Interviewer: The target is human RNA-binding protein 26 (RBM26): TKLELRKVPPELNNISKLNEHFSRFGTLVNLQVAYNGDPEGALIQFATYEEAKKAISSTEAVLNNRFIKVYWHRE

The starting antibody Fv is: VH: QVQLQESGAGLVKPSETLSLTCGVAGGSFSNYYWSWIRQPPGKGLEWIGEIEHSGSTTYNPSLKSRVTISVDTSKSQFSLKLSSVTAADTAVYYCARFPFYSMTDTGWFDYWGQGTLVTVSS VL: DIQMTQSPSILSASVGDRVTITCRASQSIDSWLAWYQQKPGKAPTLVIYDASSLESGVPSRFSGTESGTEFTLTISSLQPDDFATYYCQQYDRYPLTFGQGTKLEIK

A model of the two together, with the target as the first chain:
């Protein structure tokens, strides 16, 4: 249910902006910016797998920046 | 298969607006970004900006205040306007396509137009 | 912005030579780098994508490698058709940027 973002420009890597984009795919239960000490990283957790799958399968650019990468989080 | 072709006036006066159109044949606008790239004679390549089919744009910060890129999917075209031109804007202007398939995959400029020279002169 | 620095600016070589062209990124770009070939009066054409993958239809004498932020285009045995200007280009982040070019000339 967790997605990991990479290459988020630091000026866009904030809770308000990430919530605005990702809440359209489902209910967010966790959102961490600067994830794992990376100022360009973030963690997005949805309530359900289907919501996370919808978000990662979207062709819509995250925050209007197509170079922001979205991966399934590995625990 | 996919063909891109630039068109527009080849001569523009200083302080006026450069206006070009790229016609796209043989493909969908979805899943691609459509770019303008320029090359002053004898010099290197500069990315101007891009647009995707819904109209969302991103511009090179060096040109952002003077650039407008637009798309008309019903005509299979996208266009460039560059305002307040000077002699430094003389270049061959290319349109090009950049695939975008998913948030975990990106593409490169896979199709380019043939280029059109625009000269800025009084 | 990510600066792409190519070397050399001009490379003189003979048919049959093995040549290398380098491109260095000012910061990490992973493997998000392409090489283009451009002949006079023509648009660039893709040679290598993803740092090391050969575009369809490009002769196998072309290859790309990477090490950290340094990327290399190699032509193993130069042919007459290979004399052109070569550009690297990063697609890791905005703005998209190109190297300044390497002109490969006949010696």
């Amino acid at each position: 249910t967790k997605l990991e973002l990479r290459k988020v420009p630091p000026e866009l890597n904030n809770i308000s902006k990430l919530n605005e984009h990702f809440s359209r795919f489902g209910t967010l239960v966790n959102l961490q910016v600067a994830y794992n000490g990376d100022p360009e990283g973030a963690l997005i957790q949805f309530a359900t797998y289907e919501e996370a799958k919808k978000a990662i399968s979207s062709t819509e650019a995250v925050l209007n920046n197509r170079f922001i990468k979205v991966y399934w989080h590995r625990e | 298969q996919v063909q891109l072709q630039e068109s527009g006036a080849g001569l523009v006066k200083p302080s006026e607006t450069l206006s070009l159109t790229c016609g796209v044949a043989g493909g969908s606008f979805s899943n691609y970004y459509w770019s303008w790239i320029r090359q002053p004679p004898g010099k290197g390549l500069e990315w101007i900006g891009e647009i995707e089919h819904s109209g969302s744009t991103t511009y090179n910060p060096s040109l952002k205040s003077r650039v407008t890129i637009s798309v008309d999917t019903s005509k299979s075209q996208f266009s460039l306007k560059l305002s307040s031109v000077t002699a430094a804007d003389t270049a061959v202007y290319y349109c090009a396509r950049f695939p975008f398939y998913s948030m975990t995959d990106t593409g490169w400029f896979d199709y380019w137009g043939q280029g059109t020279l625009v000269t800025v002169s009084s | 912005d990510i600066q792409m620095t190519q070397s050399p600016s001009i490379l003189s070589a003979s048919v049959g030579d093995r040549v290398t062209i380098t491109c260095r990124a000012s910061q990490s770009i992973d493997s998000w780098l392409a090489w283009y070939q451009q002949k006079p009066g023509k648009a660039p054409t893709l040679v290598i994508y993803d740092a090391s993958s050969l575009e369809s239809g490009v002769p196998s004498r072309f290859s790309g490698t990477e090490s950290g932020t340094e990327f290399t285009l190699t032509i193993s045995s130069l042919q007459p058709d290979d004399f052109a200007t070569y550009y690297c280009q990063q697609y890791d982040r905005y703005p998209l940027t190109f190297g300044q070019g390497t002109k490969l000339e006949i010696k």

Designer: Every structure and binding outcome here comes from a prediction, not a measurement.

Interviewer: Numbering each chain sequentially, is it true that VH Glu50Asp would leave binding unaffected?

Designer: Yes, predicted binding is essentially unaffected. Either acid forms a salt bridge with target Arg66, which suggests that charge matters more than length. The start remains the running best.

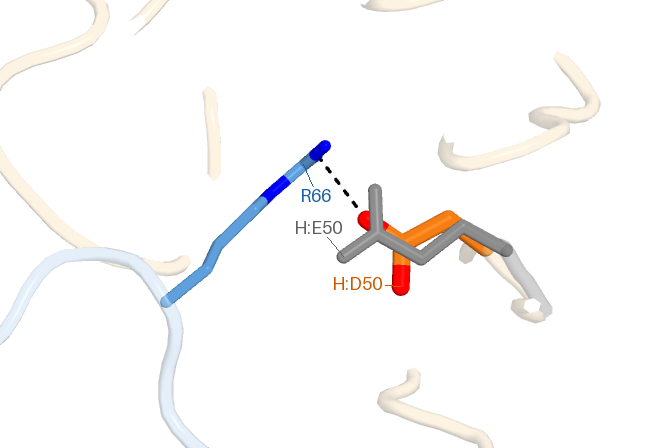
VH Glu50Asp beside target Arg66, with the old side chain gray, the new one orange and target residues blue. The close-ups each come from a single predicted structure, whose polar contacts are dashed; the description keeps to bonds found in a majority of the models.

Interviewer: Where does VH Phe98Lys stand relative to the running best?

Designer: Far behind in predicted binding. Phe98, in CDR-H3, rests against target Arg66 and Phe67. Lysine might be repelled by that arginine, but its pose is too uncertain to tell.

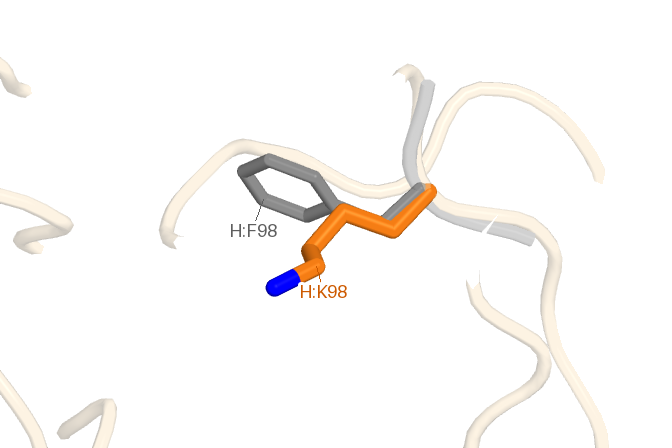
VH Phe98Lys, with the old binder laid onto the new pose.

Interviewer: Would VH Phe98Ser be a step backward?

Designer: No, a large predicted step forward, and it becomes the running best. Serine trades the ring's packing for a hydrogen bond to target Arg66. VH Thr106 also bonds to that arginine, and the VH Met103 backbone to target Lys69. A small polar residue may let the loop settle better.

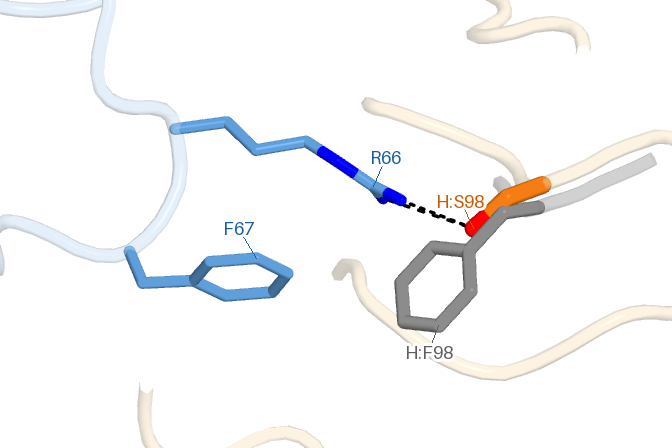
VH Phe98Ser with target Arg66 and Phe67.

Interviewer: Would VH Met103Glu leave binding unaffected?

Designer: No, predicted binding drops. Methionine lies against target Val62 and Val70, whereas glutamate finds no lasting contact. The pose shifts, and VH Ser98 loses its bond to target Arg66. A charge probably suits this hydrophobic patch poorly.

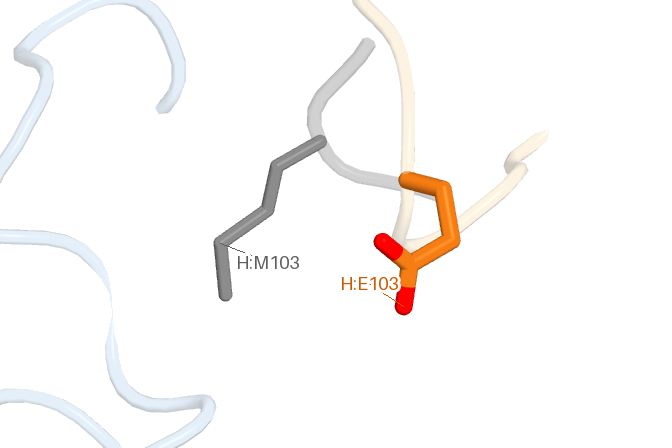
VH Met103Glu, with the old binder superimposed on the new pose.

Interviewer: Where does VH Met103Gln stand?

Designer: Level with the running best in the predictions, so methionine stays. Glutamine loses target Val62 but keeps Val70 and the backbone bond to Lys69. Its new hydrogen bond to the target's Ser58 backbone may compensate.

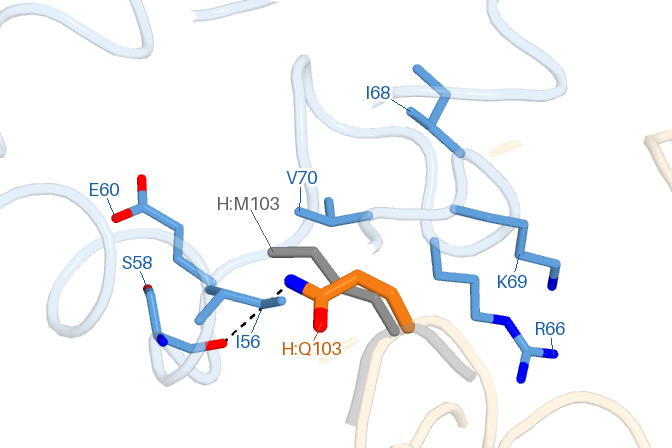
VH Met103Gln with target residues including Ser58, Lys69 and Val70.

Interviewer: Would VL Asp92Arg be a step backward?

Designer: Yes, predicted binding worsens sharply. The CDR-L3 aspartate forms a salt bridge with target Lys7. Arginine pairs with target Glu40 instead, but puts a positive charge beside Lys7, which likely outweighs the gain.

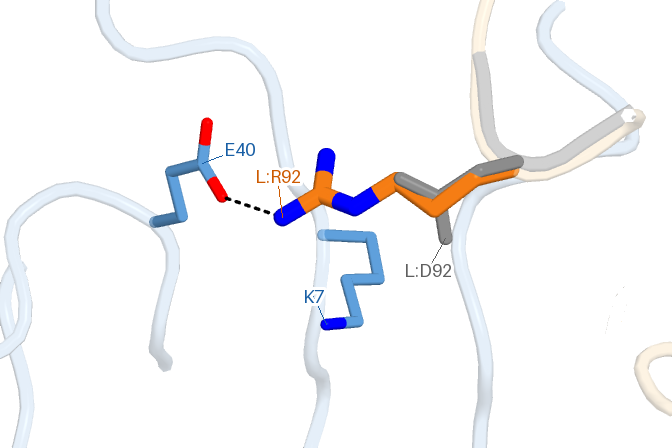
VL Asp92Arg with target Lys7 and Glu40.

Interviewer: Is it true that VH Met103Phe would make no difference?

Designer: No, predicted binding rises, making this the running best. The ring keeps methionine's contacts and also reaches target Ile56 and Ser58, apparently filling the hydrophobic patch more fully.

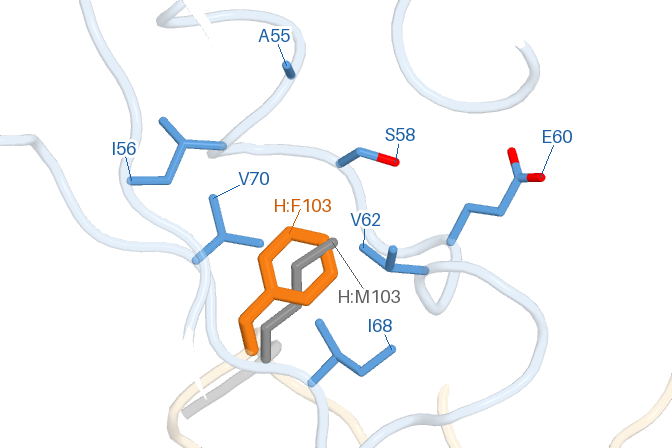
VH Met103Phe with target residues including Ile56, Ser58, Val62 and Val70.

Interviewer: Where do VH Tyr33Gln and VH Thr58Met together stand?

Designer: Behind the running best, by prediction. Glutamine lies against target Arg66 as tyrosine does, and either residue at VH 58 only grazes target Asn64. Elsewhere, VH Ser56 loses a hydrogen bond to Asn64, and VL Arg93 its salt bridge with target Glu40. Neither swap can be blamed alone.

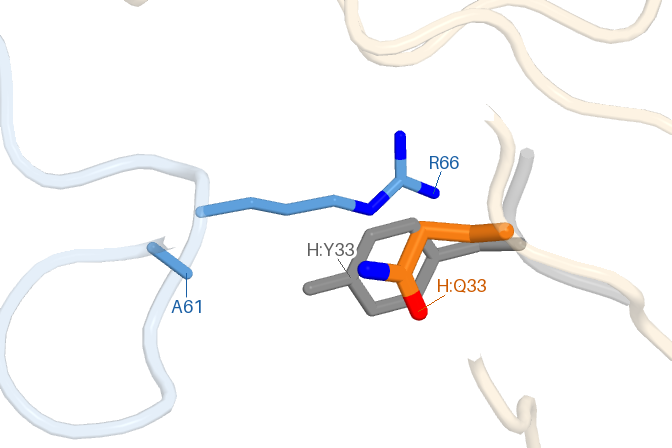
VH Tyr33Gln with target Ala61 and Arg66.

Interviewer: Would VH Asn31His with VL Tyr91Met set the binder back?

Designer: Yes, modelled binding is far worse. Histidine loses asparagine's faint contact with target Thr59, while methionine, like tyrosine, meets target Phe67. VH Phe103 also loses its backbone bond to target Lys69. CDR-H3 may be disturbed, though the two swaps' effects cannot be separated.

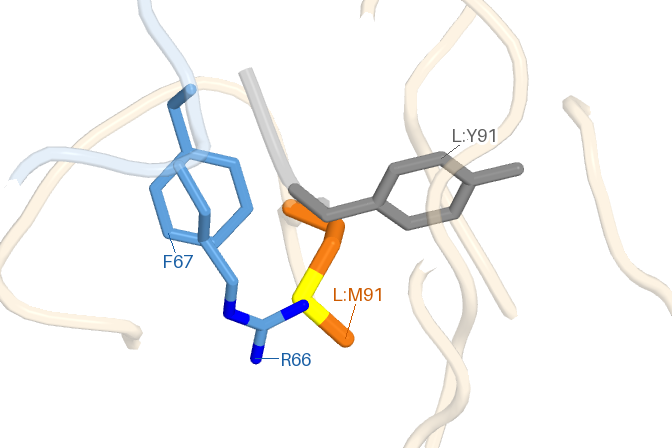
VL Tyr91Met with target Arg66 and Phe67.

Interviewer: Would binding be unaffected by VH Gly107Ser?

Designer: No, it is predicted to drop steeply. Glycine only brushes target Arg66 and Phe67, and the serine variant has no reliable pose, so contacts cannot explain the loss.

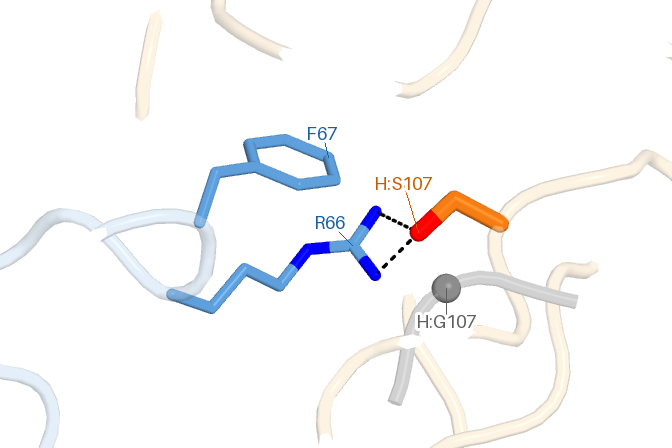
VH Gly107Ser with target Arg66 and Phe67.

Interviewer: How does VH Glu52Tyr with VH Thr58Asn compare with the running best?

Designer: Slightly ahead in predicted binding, so both CDR-H2 swaps carry forward. The old residues make little or no contact. Tyrosine now hydrogen-bonds to the target backbone at Thr59, and asparagine at Asn64, although VH Ser56 loses its bond to Asn64. Either swap, or both, could supply the gain.

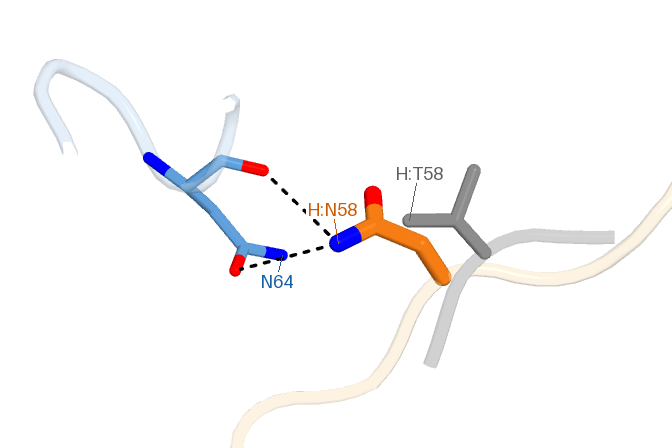
VH Thr58Asn with target Asn64.

Interviewer: Would VH Tyr33Ser be a step backward?

Designer: Yes, predicted binding worsens. Serine still touches target Arg66 from CDR-H1, but VH Tyr52 gives up its bond to target Thr59 and engages Ala61 and Arg66. Perhaps it is covering for the missing ring, and only partly succeeding.

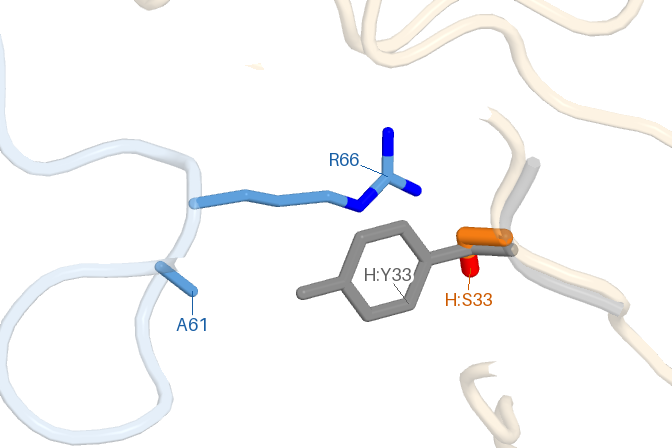
VH Tyr33Ser with target Ala61 and Arg66.

Interviewer: Is it true that VH Phe103Val would leave binding unchanged?

Designer: No, computed binding falls. Valine keeps the backbone bond to target Lys69 and contact with Val70, but loses Ile56 and Val62. Being hydrophobic seems insufficient without reach.

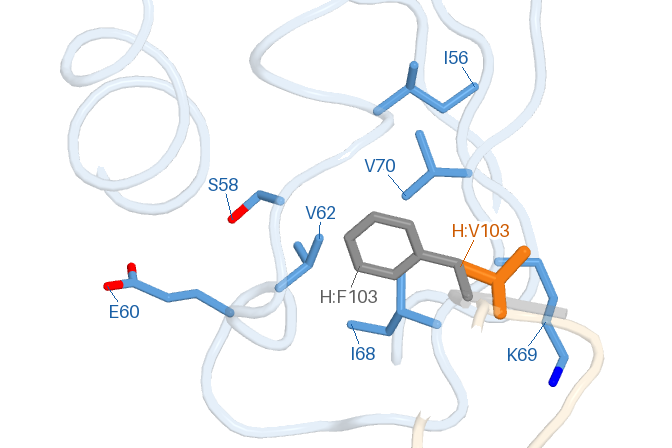
VH Phe103Val with target residues including Ile56, Val62, Lys69 and Val70.

Interviewer: Where does VH Gly107Tyr stand?

Designer: Behind the running best in predicted binding. Despite its bulk, tyrosine only skims target Arg66, and VH Ser98 loses its bond to that residue. Since serine fares poorly too, the loop may need glycine's flexibility or its lack of a side chain.

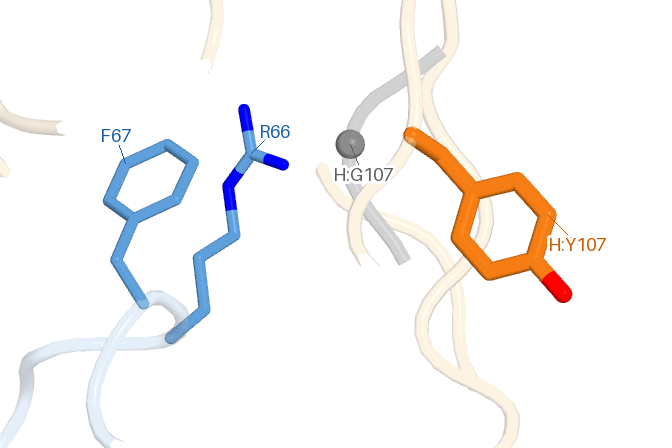
VH Gly107Tyr with target Arg66 and Phe67.

Interviewer: Which design is best overall?

Designer: The one carrying VH Glu52Tyr, Thr58Asn, Phe98Ser and Met103Phe, predicted to bind far better than the start: VH: QVQLQESGAGLVKPSETLSLTCGVAGGSFSNYYWSWIRQPPGKGLEWIGEIYHSGSTNYNPSLKSRVTISVDTSKSQFSLKLSSVTAADTAVYYCARSPFYSFTDTGWFDYWGQGTLVTVSS VL: DIQMTQSPSILSASVGDRVTITCRASQSIDSWLAWYQQKPGKAPTLVIYDASSLESGVPSRFSGTESGTEFTLTISSLQPDDFATYYCQQYDRYPLTFGQGTKLEIK

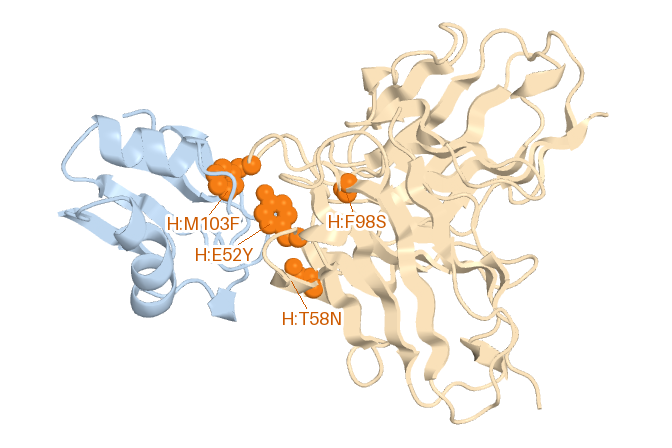
The final complex, with the target pale blue, the binder pale orange and side chains that differ from the start as orange spheres.

Interviewer: What does this target want from a binder?

Designer: Around target Arg66, the predictions favor an acid at VH 50, a small hydrogen-bonding serine at VH 98 and tyrosine at VH 33. Neighboring target Phe67 rests against VL Tyr91, Tyr94 and Leu96. At VH 103, they favor an aromatic ring spanning target Ile56, Val62 and Val70, and at VL 92 an acid facing target Lys7. VH Tyr52 and Asn58, bonding to the target backbone, add a little as a pair.

They disfavor positive charge at VH 98 or VL 92, an acid or a short side chain at VH 103, and replacing VH Gly107 with either serine or tyrosine.